A phenylalanine between two cysteines marks this site on a glutaredoxin from Alphaproteobacteria, in the Cys-Pro-Phe-Cys motif typical of these redox proteins. The binder is an antibody Fv. Every structure and outcome here is computed, and none is measured.

Target: MPEIEIYTQRGCPFCVRAVALLESKKVPFKEINAPRGTQEREDAIRRSGGSTTVPQVFVGDRCLGGCDDLMSLERQGKLDAALGLGEN

Starting Fv: VH: QVQLVQSGAEVKKPGASVKVSCKASGYTPTKNLTHWVRQAPGQGLEWMGETFSPFVDPTYNEKFKGKATMTRDTSTSTAYMELSSLRSEDTAVYYCTIYIKSDDFFNYWGQGTLVTVSS VL: DIVMTQTPLSLSVTPGQPASISCRSSQSLESSFWSSYLEWYLQKPGQSPKLLIYKDLPDYSGVPDRFSGSGSGTDFTLKISRVEAEDVGVYYCFQLSLNSSTFGQGTKLEIK

Heavy and light chain residues carry H: and L:, numbered sequentially along each chain; target residues have no prefix. Each round alters the baseline, the best design so far.

Does predicted binding get worse or better with glutamate in place of H:Asp57 and asparagine in place of L:Phe33? Worse. The aspartate forms a salt bridge with Arg75, and the CDR-L1 ring lies against Val19, Phe29 and Glu31. The variant cannot be placed reliably, so its contacts are unknown.

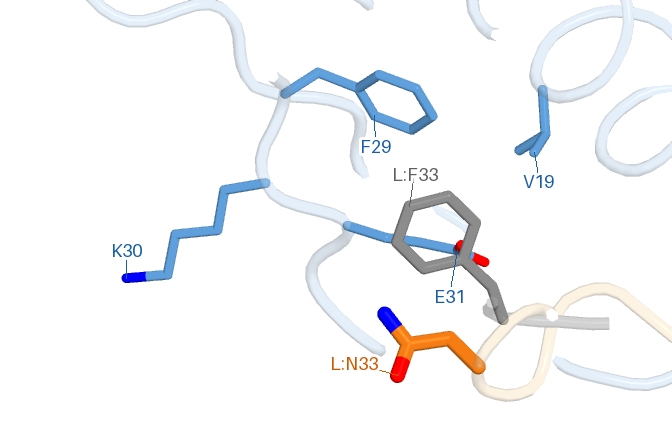
Asparagine in place of L:Phe33 near Val19, Phe29 and Glu31, with the old side chain gray, the new orange and the target blue. Each close-up shows one of several predicted models, with close polar atoms joined by dashes; the text counts only contacts that most of the models share.

Is less affinity predicted with alanine in place of H:Pro54 and, again, asparagine in place of L:Phe33? Yes, less. The proline only grazes Arg75, and no dependable pose emerges. Suspicion falls on the shared asparagine, though neither round isolates it.

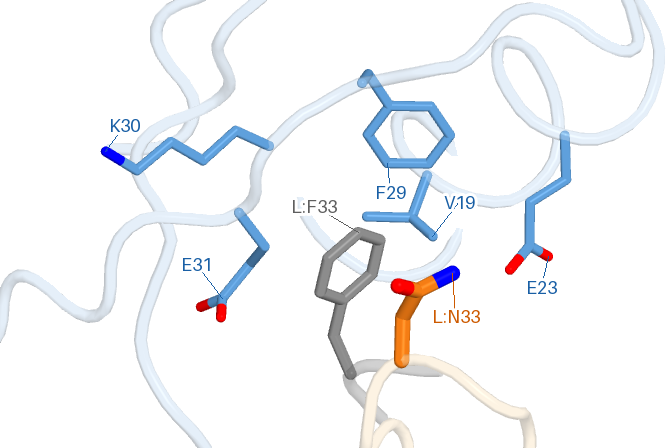
Asparagine in place of L:Phe33, overlaid on the earlier pose near Val19, Phe29 and Glu31.

With isoleucine in place of H:Phe52 and tryptophan in place of L:Ser35, does modelled binding match, exceed or fall short of the baseline? It exceeds it. In CDR-H2, isoleucine keeps Cys67 and trades Arg17 for the nonpolar Phe14 and Met71. Where serine merely brushes Arg10, tryptophan covers Val16 and hydrogen-bonds to Glu31. Both plausibly bury more surface, and both carry forward.

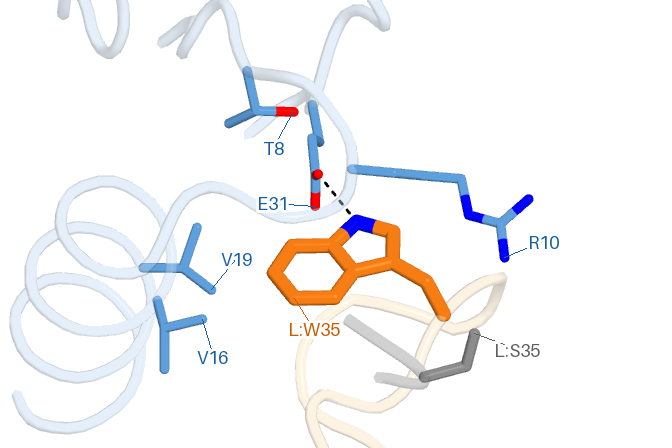
Tryptophan in place of L:Ser35, among Arg10, Val16 and Glu31.

Should binding worsen or improve with phenylalanine in place of H:Asp104 and isoleucine in place of L:Ser31? It is predicted to worsen. Phenylalanine cannot keep the CDR-H3 aspartate's salt bridge to Arg36, while the serine only skims Val19 and Glu23. With the pose uncertain, the cause stays open.

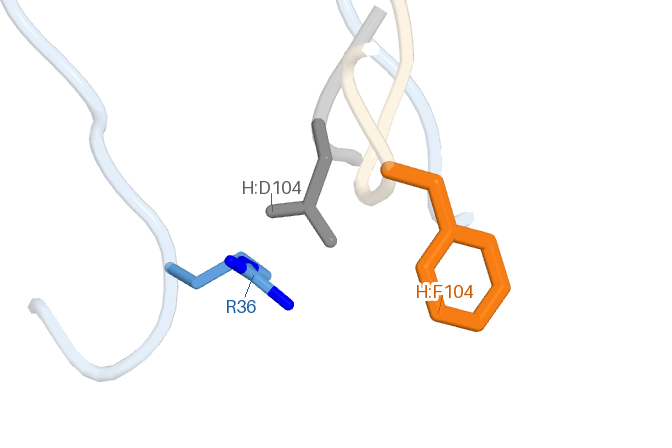
Phenylalanine in place of H:Asp104, overlaid on the earlier pose beside Arg36.

Does computed affinity drop with asparagine in place of H:Ser53 and glycine in place of H:Tyr99? Yes, it drops. The serine hardly reaches Asp68, but the tyrosine rests on Pro13. Losing that ring may matter, although there is no trustworthy pose to check.

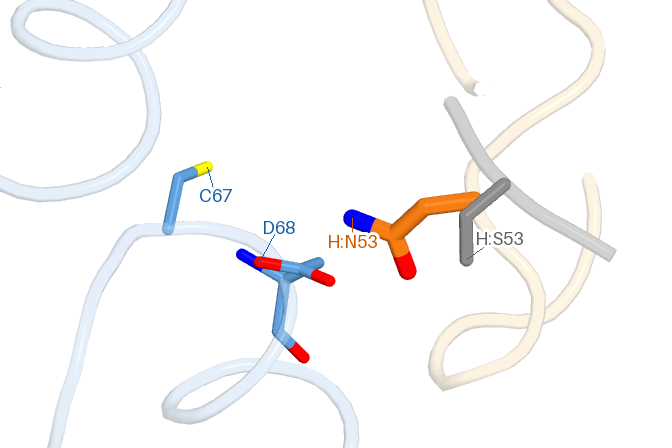
Asparagine in place of H:Ser53, overlaid on the earlier pose near Cys67 and Asp68.

Do leucine in place of L:Ser31 and glycine in place of L:Trp34 match, beat or trail the baseline's predicted binding? They beat it. Leucine meets Ala20, giving the helix a nonpolar partner. Glycine gives up the tryptophan's contact with Glu31, while neighboring L:Trp35 gains Val19, perhaps through a more flexible loop. The pair joins the baseline.

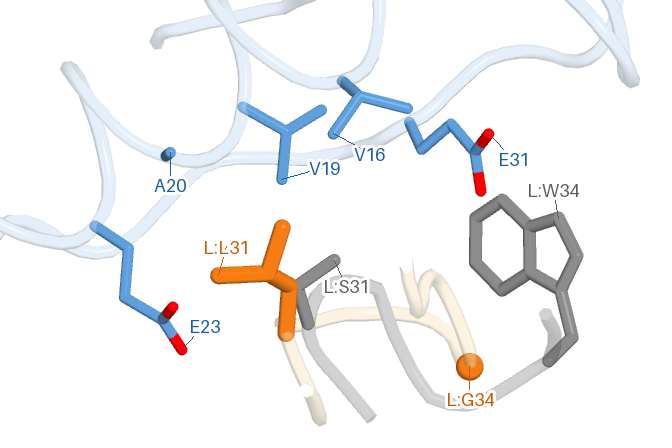
Leucine in place of L:Ser31 and glycine in place of L:Trp34, near Val19, Ala20 and Glu31.

Is binding expected to be worse or better with glycine in place of L:Ser32 and leucine in place of L:Phe33? Worse, most likely. Glycine keeps the backbone hydrogen bond to Glu23 but loses the side-chain one. Leucine holds Glu31, adding a backbone bond, yet leaves Phe29 and Lys30. L:Leu31 and L:Trp35 also shed contacts, suggesting a looser CDR-L1.

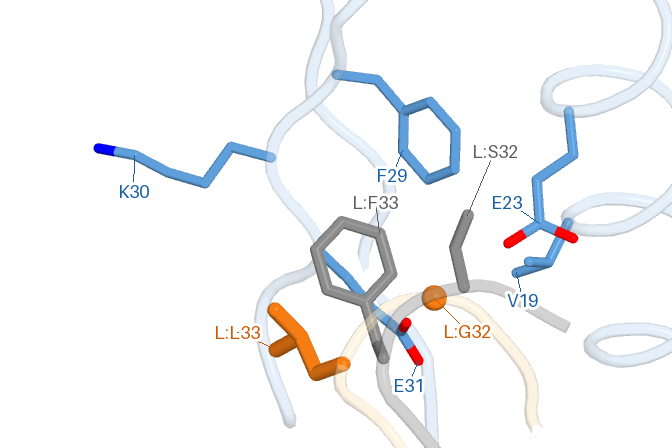
Glycine in place of L:Ser32 and leucine in place of L:Phe33, near Glu23, Phe29 and Glu31.

Is less affinity expected with tyrosine in place of H:Glu50 and asparagine in place of L:Trp35? Yes, far less. Tyrosine lacks the charge that pairs with Arg17, and asparagine is too small to span the tryptophan's site, from Thr8 and Arg10 to Val16 and Glu31. Either could explain why no convincing pose is found.

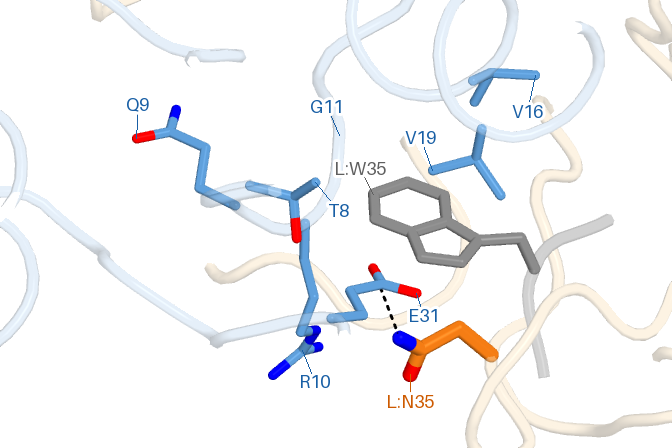
Asparagine in place of L:Trp35, among Thr8, Arg10, Val16 and Glu31.

Where does modelled binding stand with threonine in place of H:Ile52 and asparagine in place of L:Tyr37? Far short of the baseline. Isoleucine sits against Phe14 and Met71, tyrosine against Pro13 and Val16. Smaller polar residues probably suit these greasy patches poorly, though the variant cannot be positioned with confidence.

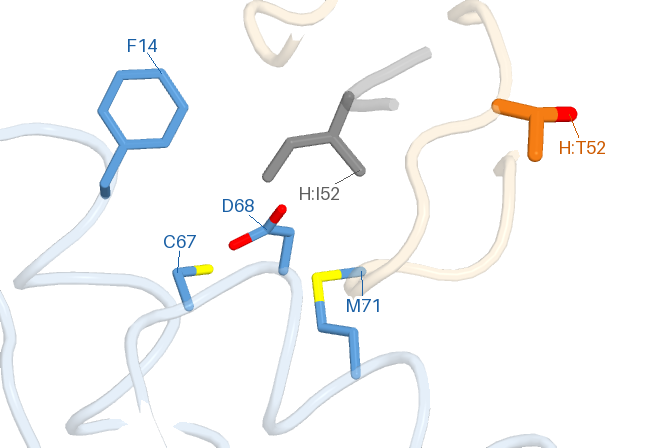
Threonine in place of H:Ile52, overlaid on the earlier pose near Phe14 and Met71.

Does predicted binding get worse or better with phenylalanine in place of L:Tyr37 and threonine in place of L:Asp56? Much worse. The first swap removes only a hydroxyl beside Pro13 and Val16; the second removes CDR-L2's salt bridge to Arg10. The charge looks the likelier culprit, but no reliable pose confirms it.

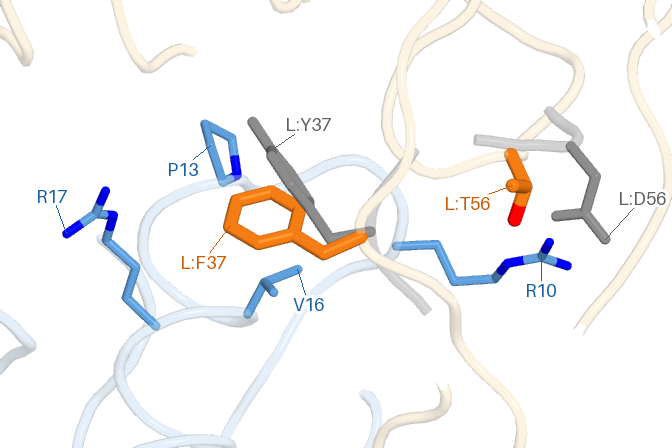
Phenylalanine in place of L:Tyr37 and threonine in place of L:Asp56, overlaid on the earlier pose near Arg10, Pro13 and Val16.

Does computed affinity fall with asparagine in place of H:Phe55 and lysine in place of L:Tyr54? No, it rises. Asparagine, like phenylalanine, only grazes Ser72, and the framework lysine loosens the tyrosine's contact with Gly11. L:Tyr37 picks up Gly11, L:Leu96 meets Pro13, and L:Phe33 gains a backbone hydrogen bond to Arg10. Yet L:Asp56 loses its salt bridge, so that pairing is not indispensable. The contacts do not clearly explain the gain; both swaps stay.

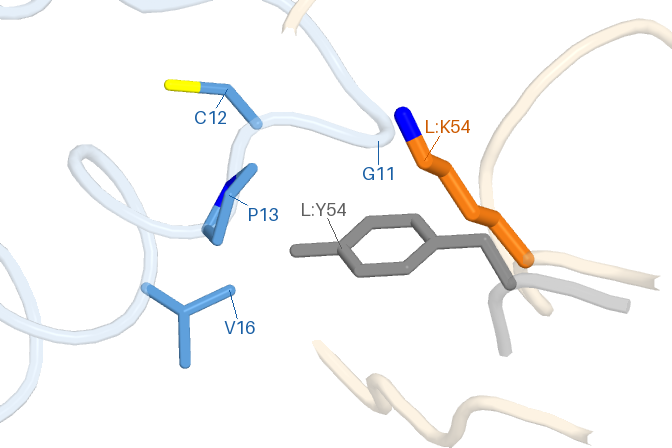
Lysine in place of L:Tyr54, near Gly11 and Pro13.

Do proline in place of H:Lys101 and asparagine in place of L:Phe33 retain, exceed or fall short of the baseline's predicted binding? They roughly retain it. Proline keeps Phe14 and adds Thr53 but forfeits a salt bridge to Asp68. Asparagine leaves Arg10, Phe29 and Lys30 while hydrogen-bonding to Glu31. It is tolerated in this setting, unlike the pairings tried earlier. The baseline stands.

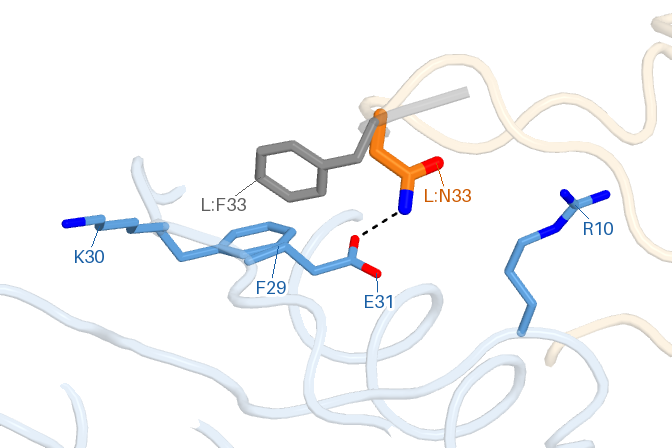
Asparagine in place of L:Phe33, near Arg10, Phe29 and Glu31.

Is binding expected to worsen or improve with proline in place of H:Lys101 and glycine in place of L:Ser97? Most likely neither. Proline again keeps Phe14 without the Asp68 bridge, suggesting the charge is dispensable. In CDR-L3, where serine has no lasting contact, glycine's backbone bonds to Arg17, but L:Ser101 lets that arginine go.

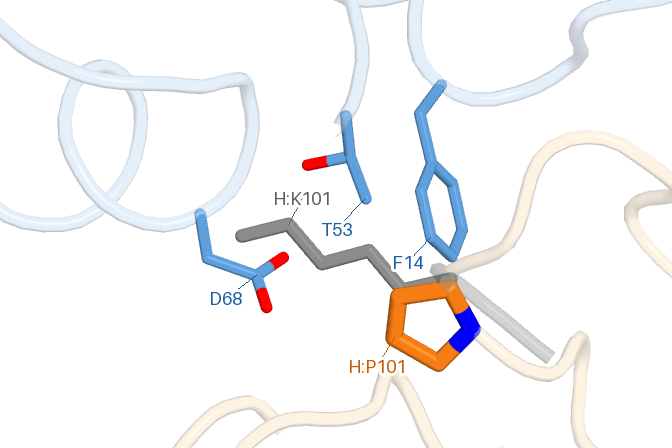
Proline in place of H:Lys101, near Phe14, Thr53 and Asp68.

Is less affinity predicted with tyrosine in place of L:Trp35 and glycine in place of L:Ser97? Yes, less. Glycine repeats its Arg17 exchange, so tyrosine is the likelier cause. It hydrogen-bonds to Thr8 and Glu31 and reaches Val19, but misses Gln9 and Cys15; the broader indole apparently fits better.

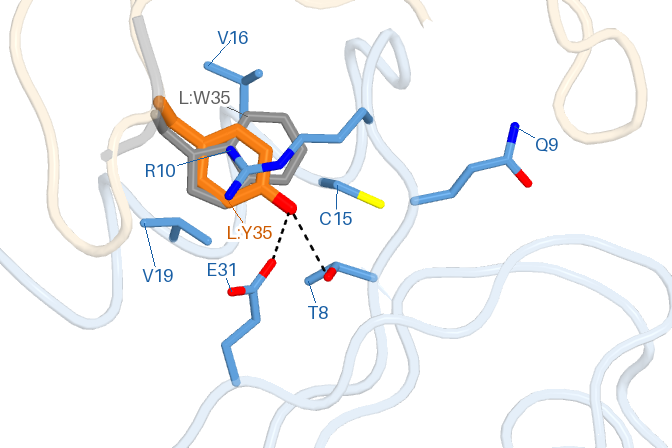
Tyrosine in place of L:Trp35, among Thr8, Gln9, Cys15 and Glu31.

With glutamine in place of H:Ser53 and tyrosine in place of L:Leu96, does modelled binding match, exceed or fall short of the baseline? It falls short. Glutamine, like serine, scarcely meets Asp68. Tyrosine keeps Pro13, adds Val16 and hydrogen-bonds to Arg17, but H:Ile52 loses Cys67 and H:Val56 loses Ser72. That shift in CDR-H2 may outweigh the additions.

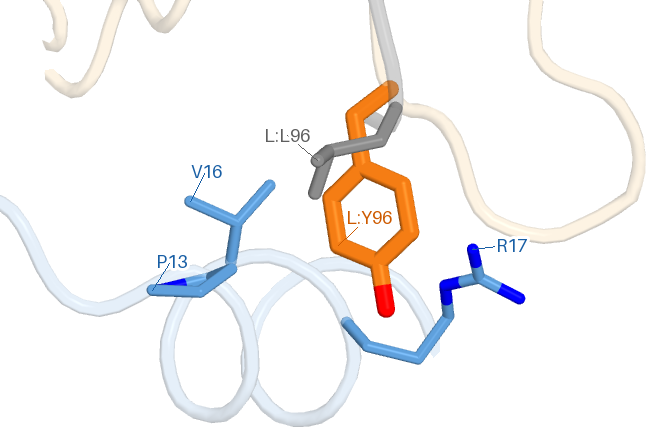
Tyrosine in place of L:Leu96, beside Pro13, Val16 and Arg17.

Does predicted binding get worse or better with phenylalanine in place of H:Ser102 and tyrosine in place of H:Asp104? It hardly changes. Phenylalanine's backbone bonds to Arg36, where serine has no steady partner. The aspartate now only brushes Arg36, whereas tyrosine bonds to Gln9 and covers Gly11, Cys12 and Pro13. However, H:Phe105 loses Cys12, Pro13 and Phe14, so one ring seemingly just displaces another.

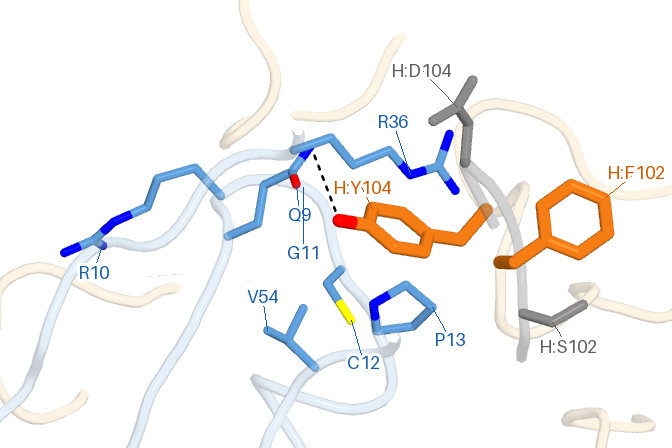
Phenylalanine in place of H:Ser102 and tyrosine in place of H:Asp104, near Gln9, Pro13 and Arg36.

Does computed affinity drop with phenylalanine in place of L:Tyr37 and valine in place of L:Leu96? No, it stays about level. Phenylalanine keeps Gly11 and Val16 and adds Cys12 and Pro13, while valine moves from Pro13 to Val16 and Arg17. The tyrosine's hydroxyl appears unnecessary here.

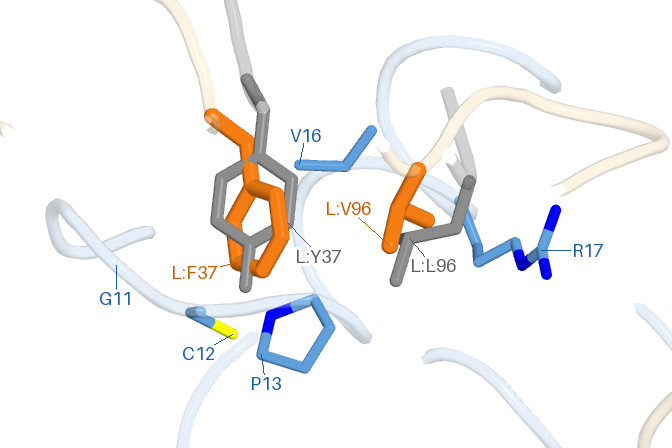
Phenylalanine in place of L:Tyr37 and valine in place of L:Leu96, around Pro13, Val16 and Arg17.

The best design carries H:Ile52, H:Asn55, L:Leu31, L:Gly34, L:Trp35 and L:Lys54. Its predicted binding far exceeds the start's, with moderate confidence in the modelled interface.

Final Fv: VH: QVQLVQSGAEVKKPGASVKVSCKASGYTPTKNLTHWVRQAPGQGLEWMGETISPNVDPTYNEKFKGKATMTRDTSTSTAYMELSSLRSEDTAVYYCTIYIKSDDFFNYWGQGTLVTVSS VL: DIVMTQTPLSLSVTPGQPASISCRSSQSLELSFGWSYLEWYLQKPGQSPKLLIKKDLPDYSGVPDRFSGSGSGTDFTLKISRVEAEDVGVYYCFQLSLNSSTFGQGTKLEIK

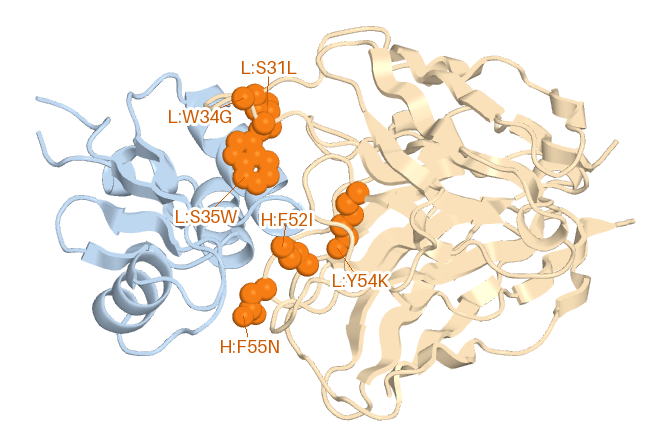
The final complex, target pale blue and binder pale orange, with side chains that differ from the start as orange spheres.

The predictions favor nonpolar cover around Pro13, Phe14 and Val16, supplied by H:Leu33, H:Tyr99, H:Phe105, L:Leu96 and a ring at L:Tyr37, with H:Ile52 extending toward Met71. They favor tryptophan at position 35 of the light chain, reaching from Cys15 to Glu31, and L:Leu31 against Ala20. H:Glu50 offers Arg17 an opposite charge, and L:Ser32 offers Glu23 a hydrogen bond. Because swaps come in pairs, these individual roles remain inferences. The predictions discourage shrinking L:Trp35, putting small polar residues on the nonpolar core, and removing the acids at H:Glu50 or L:Asp56, and they show no benefit from extra rings that displace existing contacts.